# A nanobody against the RNA-binding protein KhpA

The target was the bacterial RNA-binding protein KhpA, and the binder was a nanobody of 118 residues. All structures and binding changes described here were computed, not measured.

Target sequence: MFKELVEQIAKAIADHPDKVQVTEVVGERTCVLELRVAPEDLGKIIGRQGRTARAIRTILSAAATKQGKRAVLEILE

Starting binder: QVQLVESGGGLVQPGGSLRLSCVDSRSTISKYENNWYRQAPGKERELVAALLRSGGTAYADSVKGRFTISRDNAKNTVYLQMRDLKPEDTAVYYCNLQGLGGDGDDPWGQGTQVTVSS

Predicted complex (target, then binder):
């Protein structure tokens, strides 16, 4: 389940894991994962060098490809 | 390939202001998260400001209240307005576009030099 994958990673990074919310919007071949975090955690999710968000998206993309799907991650405030 | 061009840097006295611009003629910037990074000599590149597609922003603690990220979709341009500049803001500044599928910008552009010195 892509939602749980993103939730576990985001909660591990965030200072406020109780405010992490992931919504999965399922299309025919594409899933959009909407990640909401506390505003003070946005920088941590993006990463100081921008690599954290890209790593999450890379892992999500690999998991989706295994299932013949596309998945993308939208970070929301 | 995405190729970002940063501009607007220069030499400025402490307390001064500069506005940096980032343009990419091959990409629609509103489809991406738009970020500014900086790298001082001998230091790692660090995130300065991020602009989500939704309009949400994040800033490094060292620049909050002094820097503002924005974009003009009609001009396909991302801006970083810098005010109350300090010597510690001296760095090469880079913009970056990040795709929602994990396709990031892996060659960085040349950046634009900002030097804050009396």
């Amino acid at each position: 389940m892509f939602k749980e994958l993103v939730e576990q990673i985001a909660k591990a990074i965030a200072d406020h894991p109780d405010k992490v919310q992931v919504t999965e919007v399922v299309g025919e071949r594409t899933c959009v994962l909407e990640l909401r975090v506390a505003p003070e955690d946005l920088g941590k999710i993006i990463g100081r060098q921008g690599r954290t968000a890209r790593a999450i998206r890379t892992i999500l993309s690999a998991a989706a490809t295994k299932q013949g799907k596309r998945a993308v991650l939208e970070i929301l405030e | 390939q995405v190729q970002l061009v940063e501009s607007g840097g220069g030499l400025v006295q402490p307390g001064g202001s500069l506005r940096l611009s980032c343009v990419d003629s091959r990409s629609t910037i509103s489809k991406y998260e738009n970020n500014w990074y900086r790298q001082a000599p001998g230091k790692e590149r660090e995130l300065v400001a991020a602009l989500l597609r939704s309009g949400g922003t994040a800033y490094a603690d060292s620049v909050k209240g002094r820097f503002t990220i924005s974009r003009d979709n009609a001009k396909n341009t991302v801006y970083l307005q810098m005010r109350d500049l300090k010597p510690e803001d001296t760095a090469v500044y880079y913009c970056n576009l990040q795709g929602l599928g994990g396709d990031g910008d892996d060659p960085w552009g040349q950046g634009t030099q900002v030097t804050v010195s009396s």

Residues are numbered sequentially along each chain, not by an antibody convention.

In the starting model, CDR3 lay against a helix and a strand of KhpA. Binder L100 rested on target V72, while its backbone hydrogen-bonded to target R57 and to the backbone of target L73. Binder Q98 lay against target R54 and hydrogen-bonded to R57. Salt bridges joined binder D106 to target R54, and binder E33, in CDR1, to target R57.

In CDR2, L52 covered target L42, I75 and L76, A58 met target L42, and R53 paired with target E74. The framework also took part, with Y37, E44 and L47 lying along the target's stretch from I46 to G50.

Each candidate was made from the template, meaning the best design so far, and compared with it.

## G104L

Predicted binding after G104L remained comparable. The CDR3 glycine had only grazed target R54, and the leucine found no lasting partner, although binder D106 gained packing against R54. A hydrophobic side chain presumably offers little without a surface to cover. The edit was not kept.

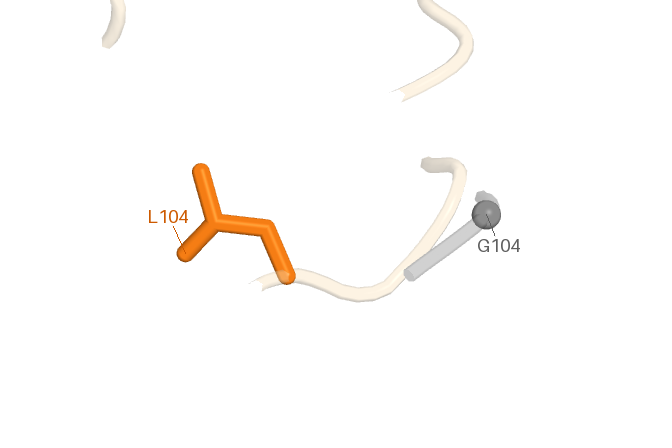
G104L, with the old binder laid onto the new pose, the old side chain gray and the new orange; target residues, blue in close-ups, are too distant to appear. Only one of the repeated predictions is pictured each time, with dashes for its possible hydrogen bonds; a bond that most other predictions lack is treated as absent in the text.

## S54Y and D106E

With S54Y and D106E, the modelled complex seemed far more loosely bound. Binder S54 in CDR2 had skimmed target I75, L76 and E77, while D106 had paired with target R54. The candidate could not be placed reliably. Tyrosine may have crowded the strand, or the longer glutamate may have misplaced an otherwise conserved charge.

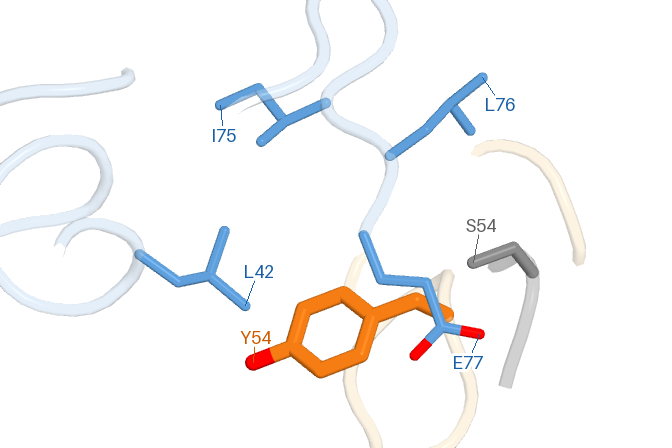
S54Y beside target L42, I75, L76 and E77.

## S54M and L100F

For S54M and L100F, the computed verdict was strongly unfavorable. Both edits enlarged binder side chains, one at the fringe of the target's I75–E77 stretch and the other against target V72. No dependable arrangement emerged, and this pair alone could not show which edit mattered.

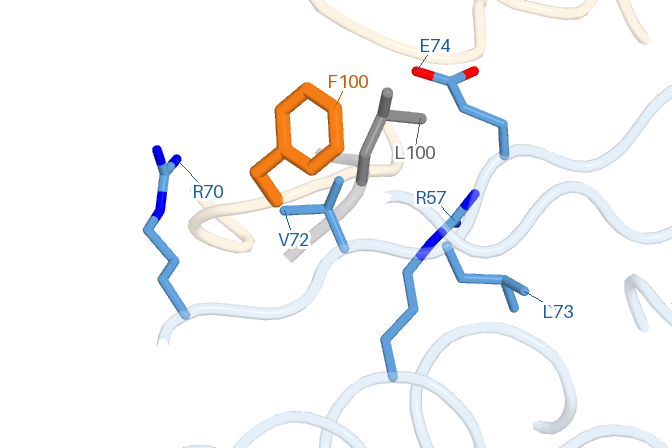
L100F with target R57, R70, V72, L73 and E74.

## L100F

Predicted binding after L100F alone deteriorated sharply. The binder again lacked a credible placement, so this edit was sufficient for a large loss. Leucine had fitted against target V72 while its backbone bonded to target R57 and L73. A rigid aromatic ring probably could not occupy that space with the backbone still aligned.

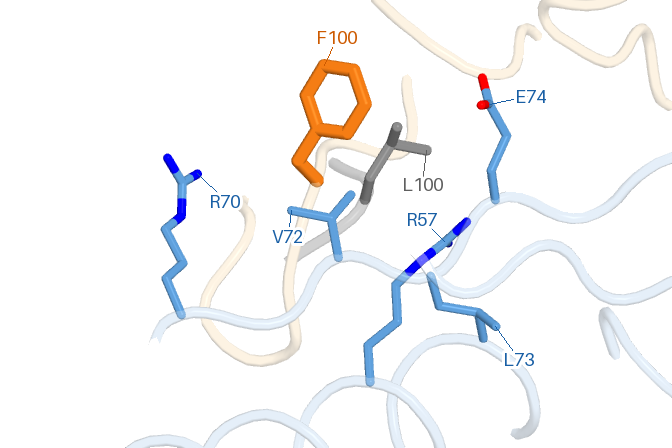
L100F near target R57, R70 and V72 to E74.

## G56Q and D106Y

With G56Q and D106Y, the complex seemed much more loosely bound in the prediction, and its geometry was uncertain. Binder G56 in CDR2 had only brushed target E77. Glutamine would restrict the loop's backbone, and tyrosine could not reproduce the salt bridge from binder D106 to target R54. Either might have been responsible.

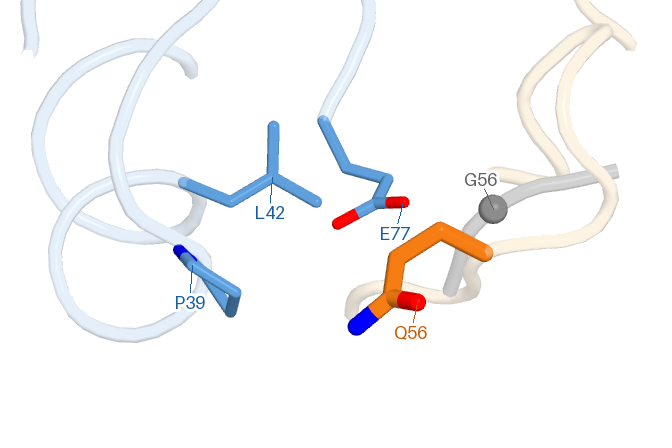
G56Q with target P39, L42 and E77.

## Q98Y

The predicted verdict on Q98Y was unfavorable. This CDR3 glutamine had rested on target R54 and hydrogen-bonded to R57. Tyrosine instead lay against target R57 and V72 and bonded to the L73 backbone.

The binder also shifted. Its Y37 lost contact with target Q49 and G50, and its E44 lost the bond to Q49, while its E46 and L47 made new contacts with that loop. The ring's local gains apparently did not repay the rearrangement.

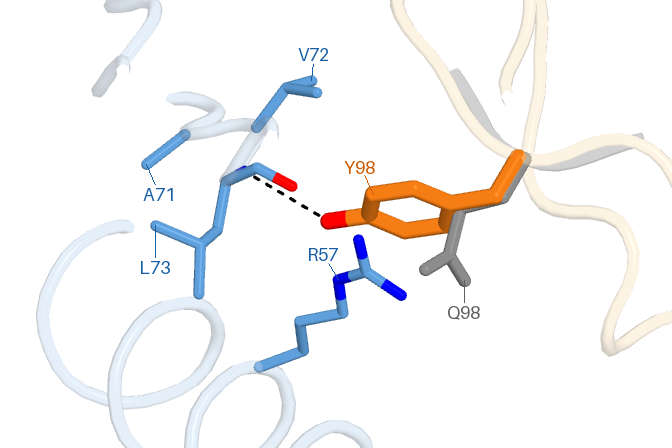
Q98Y with target R57, A71, V72 and L73, the old binder laid onto the new pose.

## T57K and L100F

Computed binding after T57K and L100F fell steeply, and no trustworthy complex was obtained. Binder T57 in CDR2 had lightly touched target L42 and E77. Lysine could in principle pair with that glutamate, but it did not rescue a binder carrying L100F. The starting design remained the template.

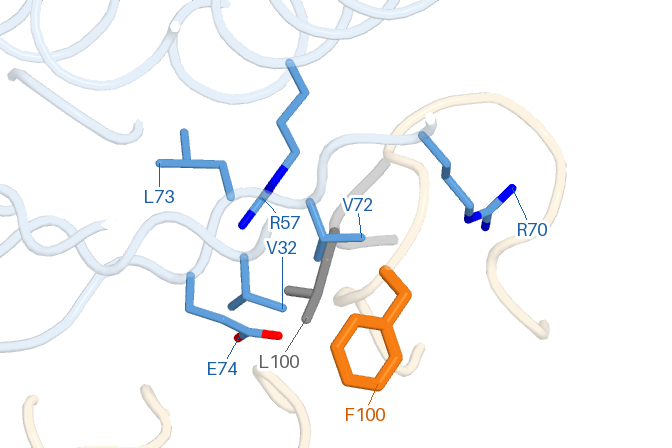
L100F among target V32, R57, R70, V72, L73 and E74.

## L52I and G101S

With L52I and G101S, the modelled complex seemed more tightly bound. In CDR2, isoleucine kept leucine's contacts with target L42 and L76, though not I75. In CDR3, glycine had grazed target R57, S61 and V72, whereas serine grazed R57, R70 and A71. Packing against target I46 passed from binder L47 to A50.

Isoleucine's branching near the backbone, or serine's lesser flexibility, may have seated the loops better, but their effects were not separated. Both edits entered the template.

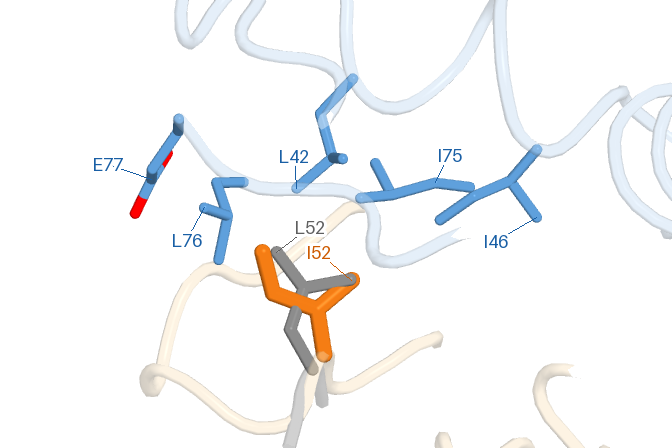
L52I with target L42, I46, I75, L76 and E77.

## G102D

For G102D, the computed verdict was unfavorable. The CDR3 glycine had skimmed R57, T58 and S61 on the target helix, and aspartate added packing and a hydrogen bond to T58. Those gains do not explain the loss. Stripping water from a carboxylate, or giving up glycine's backbone freedom, may have cost more than they returned.

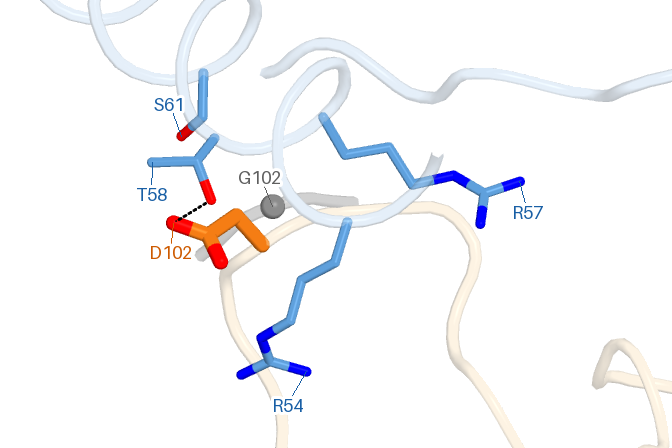
G102D beside target R54, R57, T58 and S61.

## G55P and G102S

Predicted binding after G55P and G102S deteriorated greatly, leaving the binder's position unresolved. Binder G55 had made only glancing contact with target E77, as had G102 with the target helix. Glycine permits turns that other residues, especially proline, resist, so the shape of either CDR2 or CDR3 may have suffered.

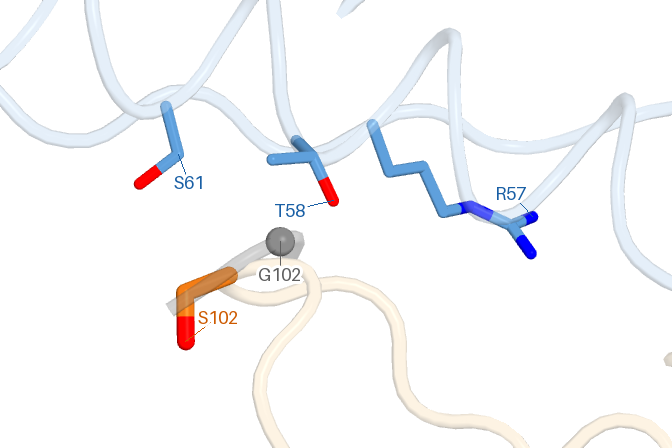
G102S with target R57, T58 and S61, the variant laid onto the earlier design's pose.

## I52G

With I52G, the computed complex seemed far more loosely bound, and no convincing fit was found. The edit removed the side chain covering target L42 and L76 and made CDR2 more flexible. As a single change, it suggested that hydrophobic bulk here helped to anchor the binder.

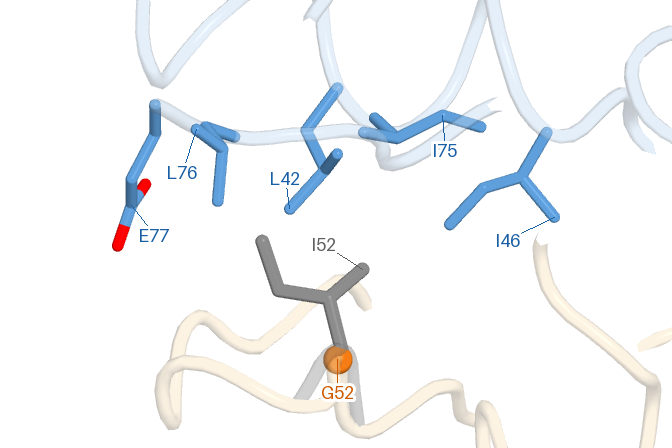
I52G with target L42, I46, I75, L76 and E77, the variant laid onto the earlier design's pose.

## S54T and G99R

The predicted verdict on S54T and G99R was strongly unfavorable. Threonine turned a faint contact with target L76 into packing. At binder position 99 in CDR3, a light touch on target R57 became a backbone hydrogen bond, and binder L47 regained target I46.

These contacts do not account for the decline. Placing an arginine near the target's own R54 and R57 might have caused repulsion, but that edit was not tested alone.

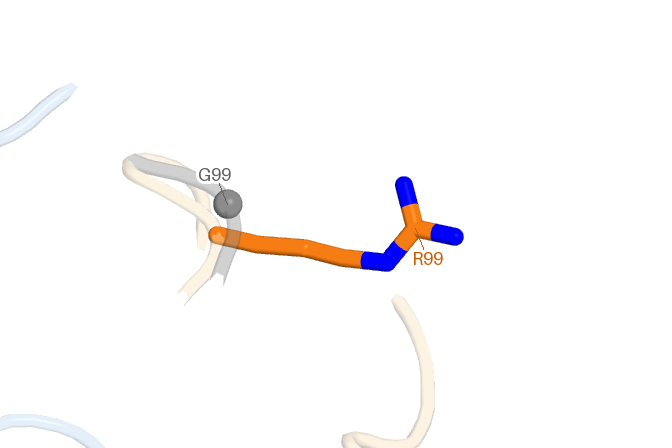
G99R, with no target residue near enough to be drawn.

## A50W

Predicted binding after A50W improved. Alanine at this CDR2 position had rested only on target I46, whereas tryptophan also reached target G50. A broad, flat ring plausibly suited the backbone surface that a glycine leaves exposed.

The framework contacts changed too. Binder Y37 left target G50 and hydrogen-bonded to R54, the backbone of binder L47 exchanged target R48 for Q49, and binder E44 lost its bond to Q49. A50W was carried forward.

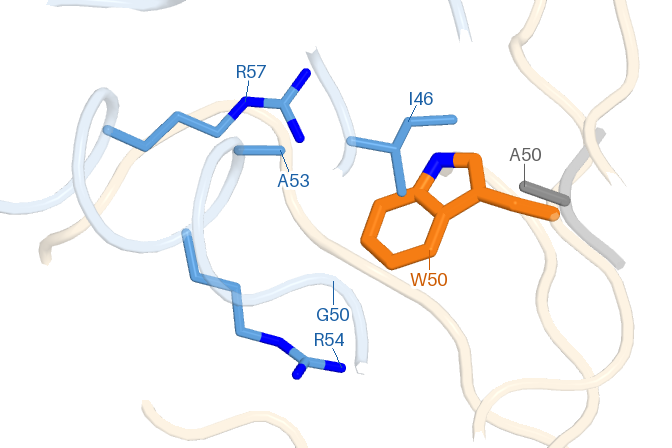
A50W with target I46, G50, A53, R54 and R57.

## I52H and L100D

With I52H and L100D, the modelled complex seemed much more loosely bound and had no well-defined arrangement. In the current template, binder I52 covered target L42, I75 and L76, and L100 covered target V72. Both edits put polar groups against hydrocarbon, a likely penalty, though the share of each was unknown.

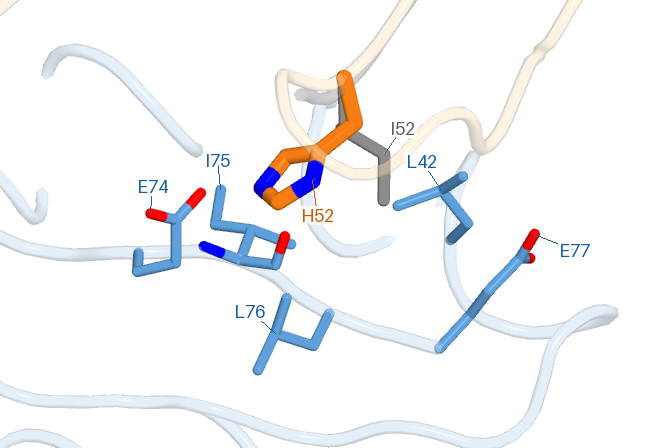
I52H with target L42 and E74 to E77, the variant laid onto the earlier design's pose.

## W50A and D103Y

For W50A and D103Y, the computed verdict was heavily unfavorable, and the binder could not be positioned with confidence. The edits removed the ring over target I46 and G50 and the salt bridge from D103, in CDR3, to target R70. The previous template had adopted a defined pose with A50 and differed from this candidate only at position 103, which implicated D103Y beyond the loss of tryptophan.

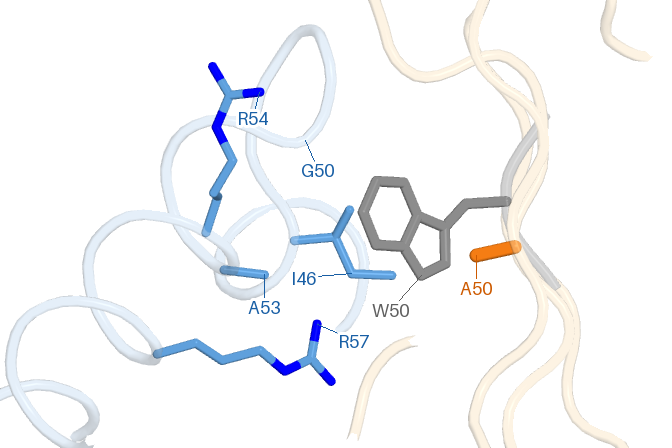
W50A beside target I46, G50, A53, R54 and R57.

## W50L and G102S

Predicted binding after W50L and G102S deteriorated severely, with no reliable structure to inspect. Leucine would offer less surface to target I46 and G50, while serine would constrain CDR3 beside the target helix. Since even alanine had been tolerated at binder position 50, lost surface alone seemed an incomplete explanation.

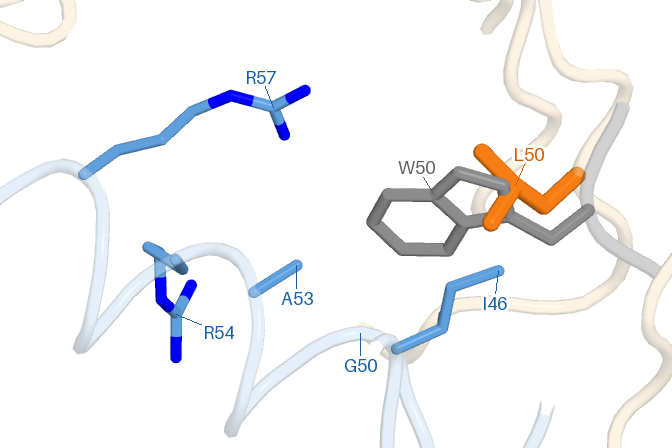
W50L near target I46, G50, A53, R54 and R57.

## T57A and N96Q

With T57A and N96Q, the predicted complex seemed more tightly bound. At the base of CDR3, asparagine had scarcely reached target R54, whereas glutamine, longer by a methylene, hydrogen-bonded to it. Binder position 57 stayed peripheral, brushing target E77 as well as L42, and binder W50 gained contact with target A53.

The longer reach is a plausible explanation, but neither edit was isolated. Both joined the template.

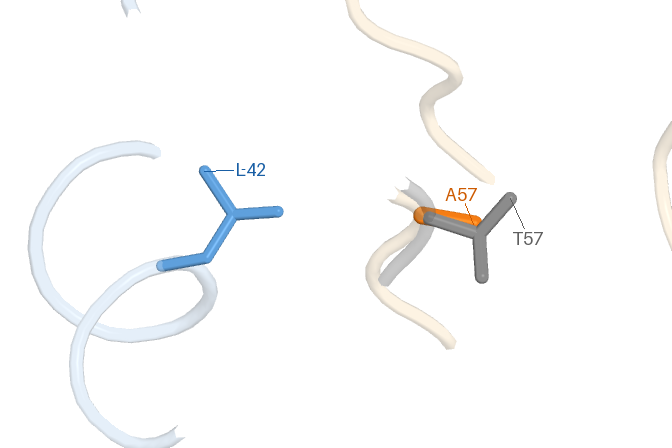
T57A beside target L42.

## G56R and G102T

The computed verdict on G56R and G102T was unfavorable. Both binder glycines had made only faint contacts. Arginine lay against target P39, L42 and E77 and formed a salt bridge with E77, while threonine met target R57 and S61 and hydrogen-bonded to S61. Binder S101 and D103 also gained packing, on target V72 and R70 respectively.

The richer contacts did not explain the outcome, which may have reflected strain from replacing loop glycines. Neither edit was kept.

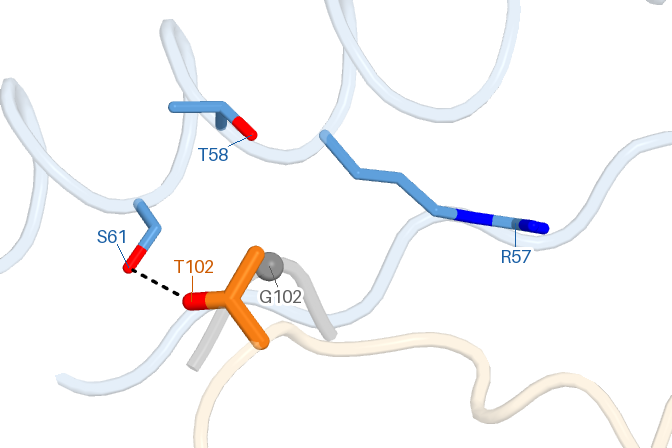
G102T with target R57, T58 and S61.

## The final design and what KhpA asks of a binder

The best design overall carried A50W, L52I, T57A, N96Q and G101S. It was predicted to bind far better than the starting design, and its interface was modelled with confidence.

Final binder: QVQLVESGGGLVQPGGSLRLSCVDSRSTISKYENNWYRQAPGKERELVAWLIRSGGAAYADSVKGRFTISRDNAKNTVYLQMRDLKPEDTAVYYCQLQGLSGDGDDPWGQGTQVTVSS

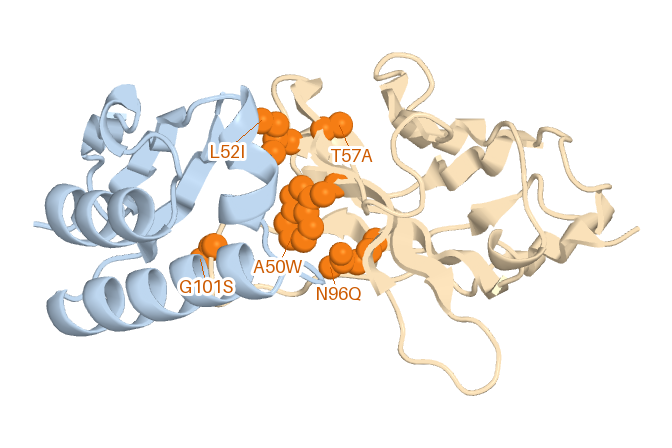
The whole final complex, with the target pale blue, the binder pale orange and side chains that differ from the start as orange spheres.

The predictions favored hydrophobic side chains of particular shapes. Tryptophan at binder position 50 covered target I46, G50 and A53, and an aliphatic residue at 52 covered target L42, I75 and L76. Leucine at 100 fitted against target V72, with its backbone bonded to R57 and L73.

Around these, the favored design met the target's charges with polar partners. Binder E33 and D103 paired with target R57 and R70 respectively, and binder R53 with target E74. Binder Y37, Q96 and Q98 hydrogen-bonded to target R54. Binder Y37 and L47 held target Q49, and binder S101 bonded to the backbone of target A71.

The predictions argued against phenylalanine at binder position 100, tyrosine at 98 or 103, and removal of the side chain at 52. They also favored keeping G102 and, on the weaker evidence of paired edits, G55, G56, G99 and D106. Near this target, replacing a loop glycine could add contacts and still weaken predicted binding.